# Reshaping a minibinder against a DUF4242 protein

Our starting design was a 91-residue minibinder that sat with its third and fourth helices against a loop-rich surface of the target, a DUF4242 domain-containing protein from Eubacteriales. However plausible they seem, all the structures and binding effects here were computed, not measured.

The target sequence: MVVGIRFAADAPVRTVLQAVLPIFPTADVDFLVREYWVCTFGNGLPERRFTAQEMRRAVDALTPDEHAELFTIYVLPHDAPDTPPSSCEDFCARGFTMAFYAYDGDGYALLAQSEEQVEAVIKTLRKAVEIRSVEAVERETLARWAF

The starting binder: GLTEAAVRALARIVPGARSEEDVERFLAERYLRPLADPRITRAEVRAEYEELKPIKRGLIAAVKAHPELVGPAMAVARAKKQYRERLKELQ

Much of the interface paired positive binder side chains with acidic target loops. On helix 3, Arg46 formed salt bridges with the target's Asp10 and Asp106, Lys53 with its Asp106, and Arg57 with its Asp104. Farther along, the binder's Ile60 and Val63 rested on target Trp37. Helix 4 set Met74, Ala77 and Arg84 against the target's Phe41, Cys39 and His67, respectively, while its Lys80 and Lys81 paired with target Glu69 and Asp65.

A script chose the replacements, and each trial was compared with the best design so far, which we'll call the baseline.

## Trial 1: Positions 46 and 53

In the variant taking arginine 46 to proline and lysine 53 to arginine, the predicted interaction was greatly weakened. Both original residues had paired with target Asp106, and the binder could no longer be placed reliably. Proline removed a charge and may have distorted helix 3, although the two effects weren't separated.

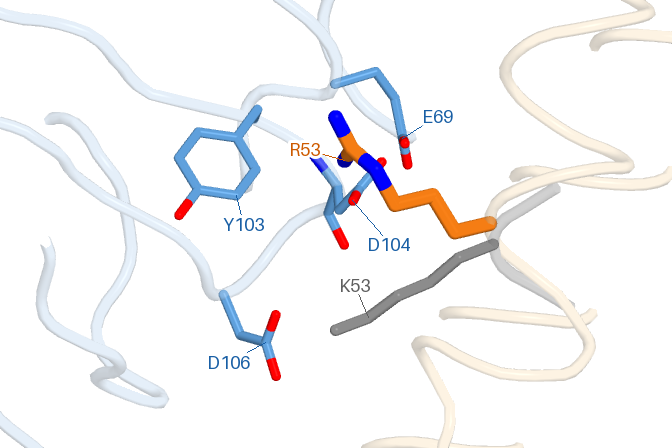
Lysine 53 to arginine, overlaid on the earlier pose near target Asp104 and Asp106, with the old side chain gray, the new one orange and target residues blue. Here and below, any dashes link polar atoms that lie close in one sampled model; a bond that most other predictions lack is treated as absent in the text.

## Trial 2: Positions 60 and 73

With isoleucine 60 to arginine and alanine 73 to phenylalanine in place, predicted binding fell sharply. Ile60 had leaned on target Trp37 and Glu69, whereas binder Ala73 had no consistent contact. No dependable arrangement emerged, so added charge and added bulk both remained suspects.

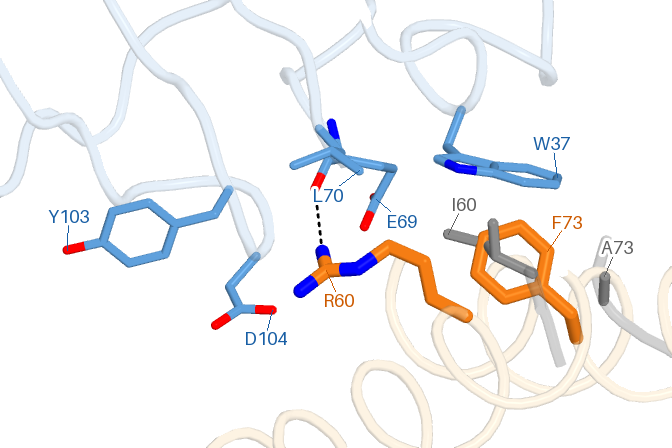
Isoleucine 60 to arginine and alanine 73 to phenylalanine, with target Trp37, Glu69 and Leu70.

## Trial 3: Position 50

Next came glutamate 50 to glutamine, and the computed verdict was strongly destabilizing for binding. Glu50 had sat near target Asp106, so you might expect that removing its charge would relieve repulsion. Instead, the binder's placement became uncertain. The contacts didn't explain why.

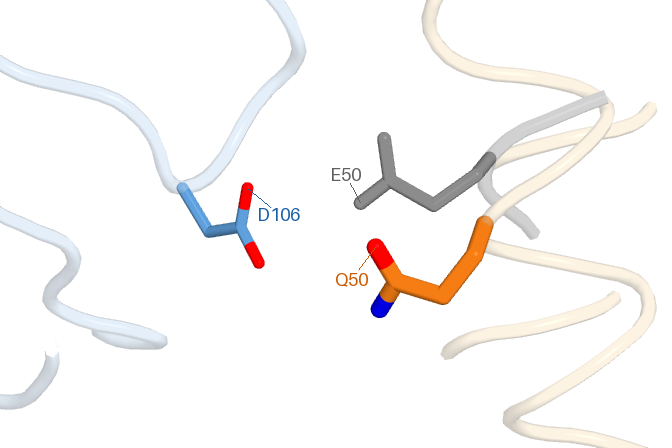
Glutamate 50 to glutamine, beside target Asp106.

## Trial 4: Positions 46 and 80

Against the baseline, arginine 46 to lysine with lysine 80 to arginine was predicted to give a poorer binder. Arg46 had bridged two target aspartates, while Lys80 had engaged target Glu69 and the backbone of Asp104. Both charges survived, yet the complex was poorly defined, suggesting that side-chain geometry also mattered.

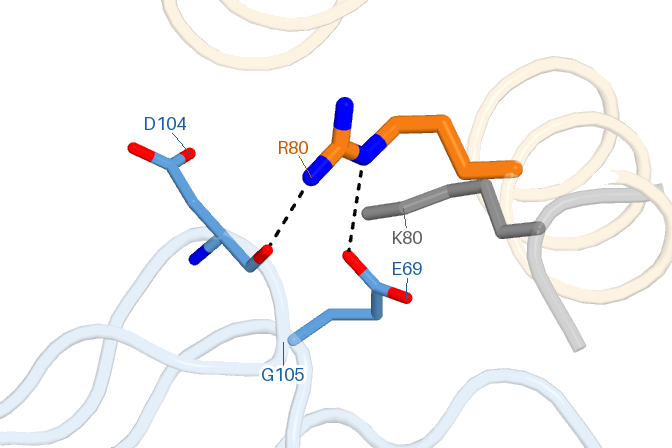
Lysine 80 to arginine, with target Glu69, Asp104 and Gly105.

## Trial 5: Positions 49 and 81

The binder with tyrosine 49 to phenylalanine and lysine 81 to glutamine was a stronger predicted hit than the baseline. Position 49 lost a hydroxyl and still only grazed target Asp104 and Asp106. Position 81 exchanged its salt bridge to target Asp65 for packing against Phe41. Either replacement could have helped, and both were carried forward.

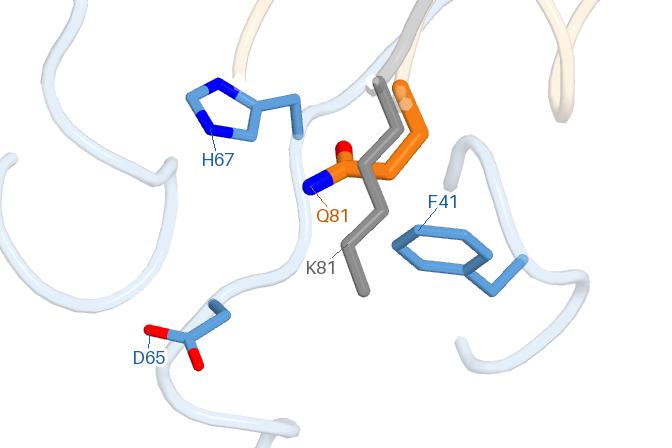
Lysine 81 to glutamine, with target Phe41, Asp65 and His67.

## Trial 6: Positions 53 and 84

In the variant taking lysine 53 to tryptophan and arginine 84 to serine, the modelled interaction was severely weakened. The binder sat differently, with its Trp53 against target Leu70, Tyr103 and Trp145. The salt bridge to target Asp106 was gone, as was position 84's packing on target His67. The new contacts apparently couldn't compensate.

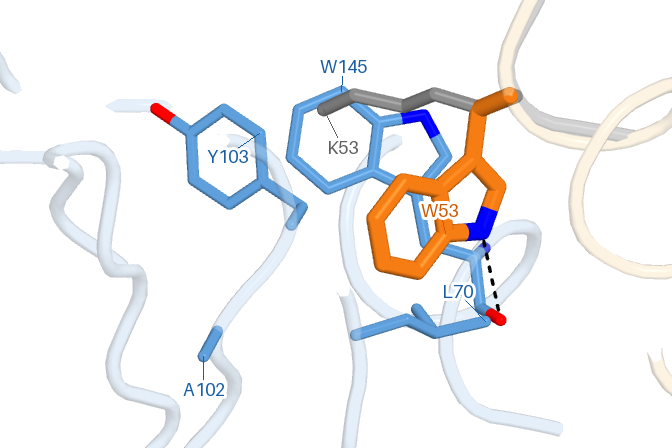
Lysine 53 to tryptophan, with the old binder overlaid on the new pose near target Leu70, Tyr103 and Trp145.

## Trial 7: Positions 57 and 60

With arginine 57 to glutamine and isoleucine 60 to asparagine in place, computed binding dropped steeply. No trustworthy pose remained. The replacements removed both a positive partner for target Asp104 and a hydrophobic partner for target Trp37, and either loss could have contributed.

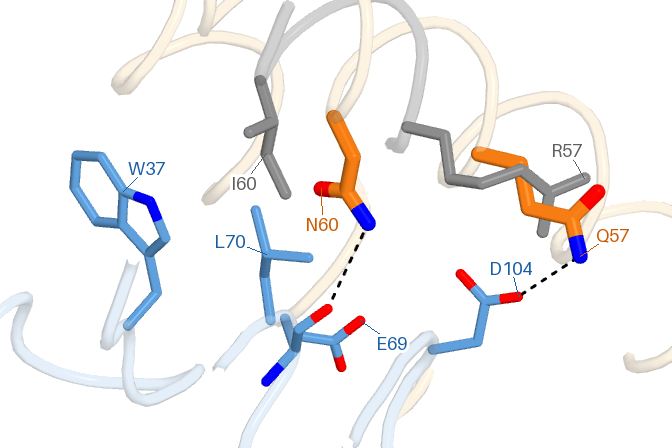
Arginine 57 to glutamine and isoleucine 60 to asparagine, with target Trp37, Glu69 and Asp104.

## Trial 8: Positions 56 and 84

For lysine 56 to arginine with arginine 84 to histidine, the predicted verdict was destabilizing. Arg56 gained a salt bridge to target Glu69 and a hydrogen bond to the backbone of Asp104, while His84 kept contact with target His67. However, binder Lys80 lost its own bond to that backbone, and Ile60 left target Glu69. The new contacts may simply have displaced useful ones.

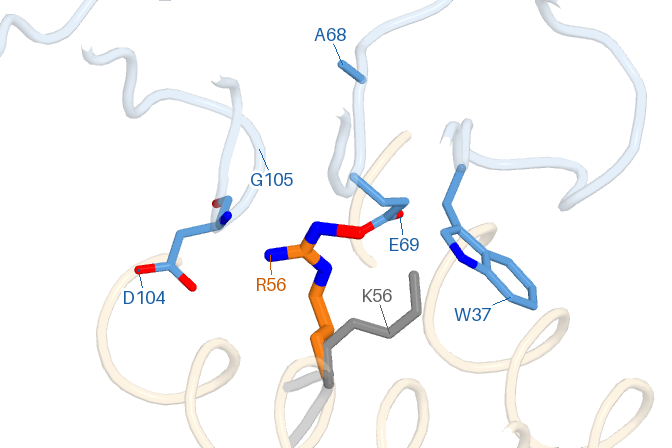
Lysine 56 to arginine, with target Trp37, Glu69 and Asp104.

## Trial 9: Positions 53 and 77

Lysine 53 to histidine with alanine 77 to asparagine was predicted to leave a much poorer binder. Ala77 had only brushed target Thr40 in this baseline, but Lys53 had paired with target Asp106. Histidine, shorter and usually neutral, probably couldn't maintain that bridge, though the pose was too uncertain to tell.

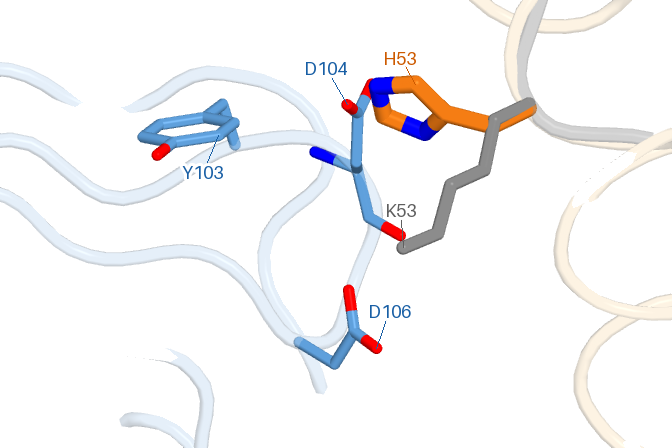
Lysine 53 to histidine, overlaid on the earlier pose near target Asp104 and Asp106.

## Trial 10: Positions 46 and 84

The binder with arginine 46 to aspartate and arginine 84 to glutamine was a far weaker predicted hit. It had no well-defined placement. Arg46 had paired with target Asp10, so reversing its charge was a plausible cause, but the partner of target His67 had changed too.

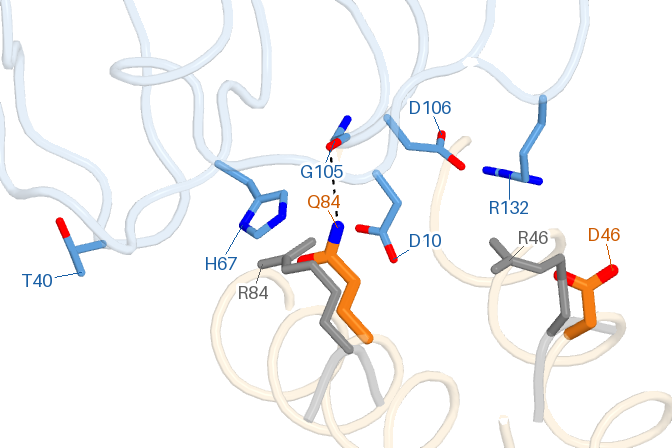
Arginine 46 to aspartate and arginine 84 to glutamine, with target Asp10, His67 and Asp106.

## Trial 11: Positions 64 and 74

In the variant taking lysine 64 to methionine and methionine 74 to phenylalanine, the predicted interaction was weakened. Position 64 made only glancing contacts before and after. Phe74 kept methionine's contact with target Phe41 and added Thr40, so the contacts offered no clear explanation.

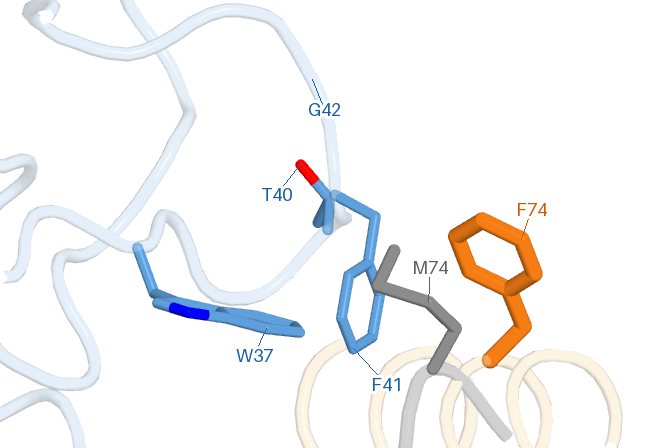
Methionine 74 to phenylalanine, with target Thr40 and Phe41.

## Trial 12: Position 60

With isoleucine 60 to arginine as the only replacement, predicted binding fell. Arg60 stayed against target Trp37, gave up Glu69, and gained packing on Leu70 and a salt bridge to Glu35. Even with that bridge available, the site seemed to prefer a compact hydrophobic side chain.

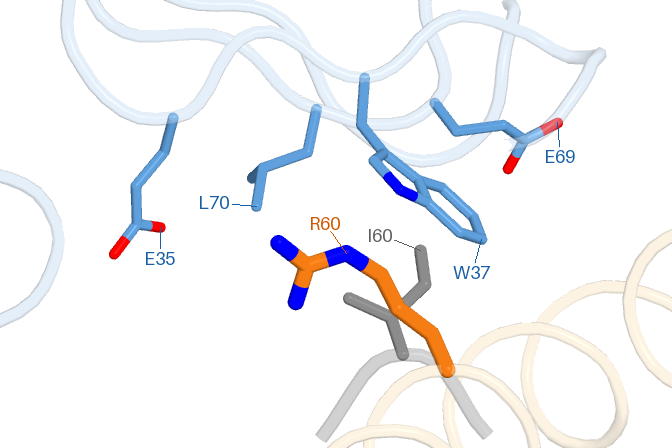
Isoleucine 60 to arginine, with target Glu35, Trp37 and Leu70.

## Trial 13: Positions 56 and 70

For lysine 56 to histidine with valine 70 to isoleucine, the computed verdict was stabilizing for binding. His56 kept the packing on target Glu69 and added a hydrogen bond to it. Ile70, one carbon larger than valine, now reached target Trp37, and binder Arg84 gained a hydrogen bond to the backbone of target Gly105. The credit couldn't be divided, and both replacements joined the baseline.

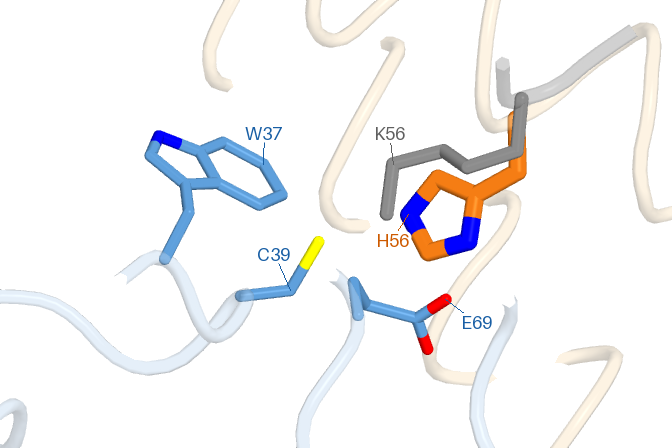
Lysine 56 to histidine, with target Trp37, Cys39 and Glu69.

## Trial 14: Positions 46 and 49

Against this baseline, arginine 46 to aspartate with phenylalanine 49 to tyrosine was predicted to give a much poorer binder. Position 46 lost its contacts with target Asp10 and Arg132, while the ring at 49 still just skimmed the surface. Binder Arg78 reached target Phe41, but Arg84 lost its bond to target Gly105. Charge reversal again looked a likely contributor.

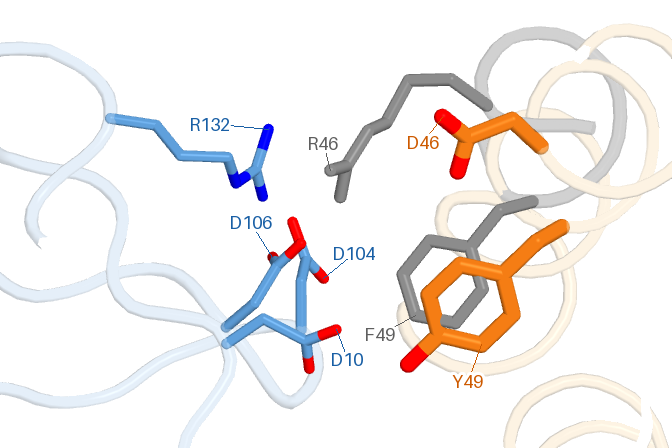
Arginine 46 to aspartate and phenylalanine 49 to tyrosine, with target Asp10, Asp106 and Arg132.

## Trial 15: Position 56

The binder with histidine 56 to methionine was a stronger predicted hit and became the baseline. Met56 gave up the hydrogen bond to target Glu69 but lay against both Glu69 and Trp37. Elsewhere, binder Arg46 regained its bridge to target Asp106 and Lys80 settled against target Glu69, although Arg84 lost its backbone bond. Flexible, nonpolar packing apparently suited this spot better than histidine's polar contact.

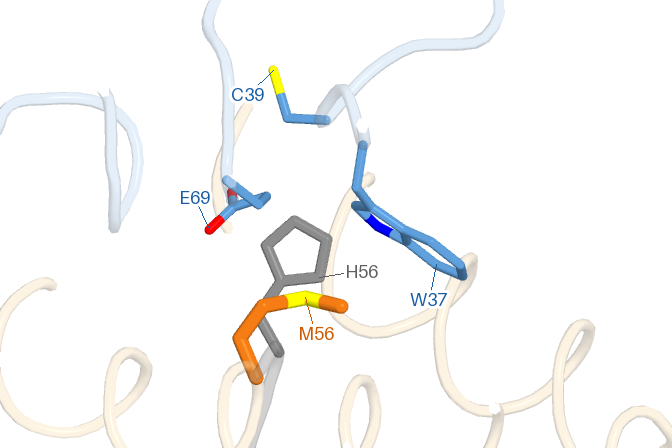
Histidine 56 to methionine, with target Trp37, Cys39 and Glu69.

## Trial 16: Positions 46 and 49

In the variant taking arginine 46 to aspartate and phenylalanine 49 to valine, the modelled interaction was weakened. Neither new residue held a lasting contact, so the bridges to target Asp10 and Asp106 disappeared, along with the ring's packing on Asp106. Binder Arg84 picked up target Asp10, perhaps cushioning the loss.

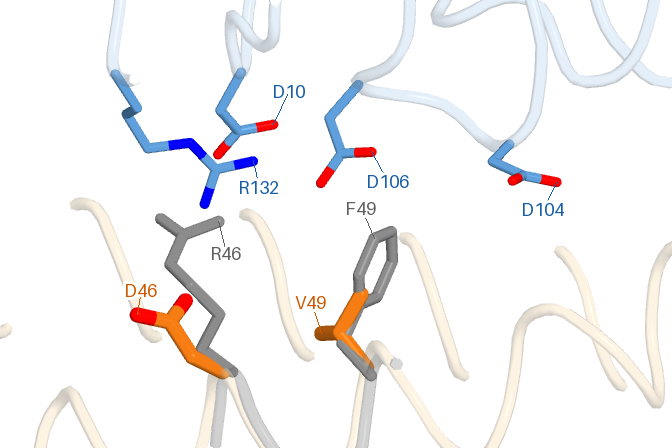
Arginine 46 to aspartate and phenylalanine 49 to valine, with target Asp10, Asp106 and Arg132.

## Trial 17: Position 63

With valine 63 to arginine in place, predicted binding declined. Arg63 still touched target Trp37, but binder Phe49 and Lys80 lost their packing on target Asp106 and Glu69, respectively. The long, charged side chain may have disturbed the fit across the interface.

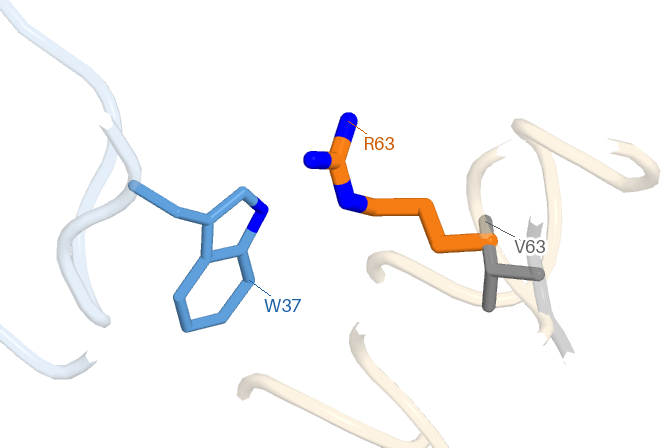
Valine 63 to arginine, beside target Trp37.

## Trial 18: Positions 50 and 80

For glutamate 50 to alanine with lysine 80 to leucine, the predicted verdict was strongly destabilizing. No convincing complex emerged. Leucine couldn't supply lysine's salt bridge to target Glu69 or its hydrogen bond to Asp104. However, replacing binder Glu50 alone had already proved costly, so either change might have been responsible.

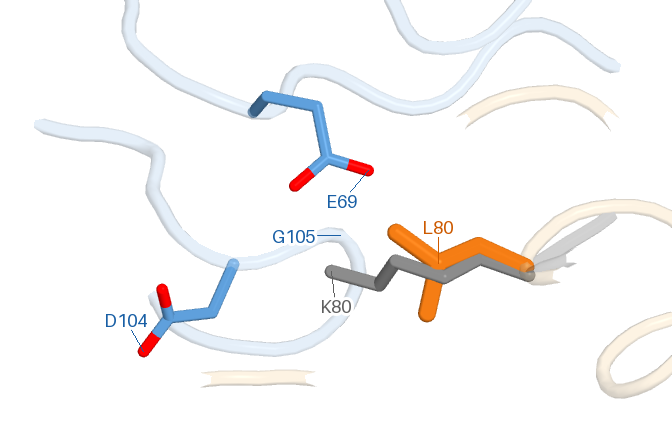
Lysine 80 to leucine, overlaid on the earlier pose near target Glu69 and Asp104.

## What this target wanted from a binder

The best design came from trial 15 and was predicted to bind far better than the start. Its net replacements were tyrosine 49 to phenylalanine, lysine 56 to methionine, valine 70 to isoleucine and lysine 81 to glutamine.

The final binder: GLTEAAVRALARIVPGARSEEDVERFLAERYLRPLADPRITRAEVRAEFEELKPIMRGLIAAVKAHPELIGPAMAVARAKQQYRERLKELQ

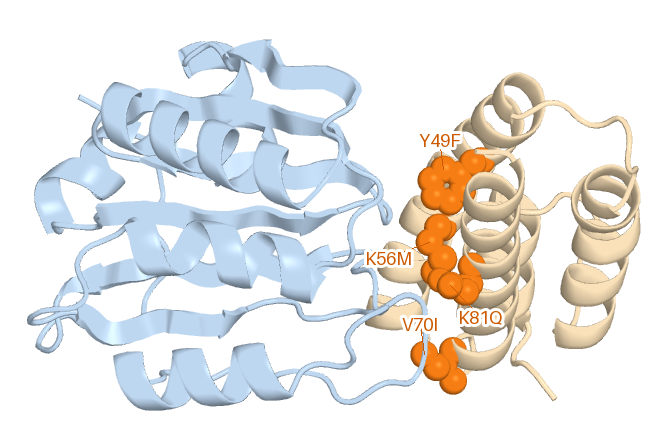
The final complex, with the target pale blue, the binder pale orange and side chains that differ from the start as orange spheres.

So what should we take away? First, the predictions favored positive side chains facing the acidic loops. The binder's Arg46, Lys53, Arg57 and Lys80 engaged the target's Asp10, Asp106, Asp104 and Glu69. Every variant that altered one of these four fared worse, although each also carried a second replacement. In the final model, binder Arg42 and Lys64 added bridges to target Asp10 and Glu35.

Second, they favored nonpolar side chains around target Trp37, supplied by the binder's Met56, Ile60, Val63, Ile70 and Ala73. Single replacements supported this at positions 56, 60 and 63. Further packing came from binder Phe49 on target Asp106, and from Met74, Ala77 and Arg84 on the target's Phe41, Cys39 and His67.

Finally, the predictions argued against an acid at binder position 46, aromatic rings at 53, arginine at 60 or 63, and removing Glu50 merely because it sat near a like charge. A new salt bridge didn't guarantee improvement. The designs they favored kept the central charge pairs and extended the hydrophobic packing beside them.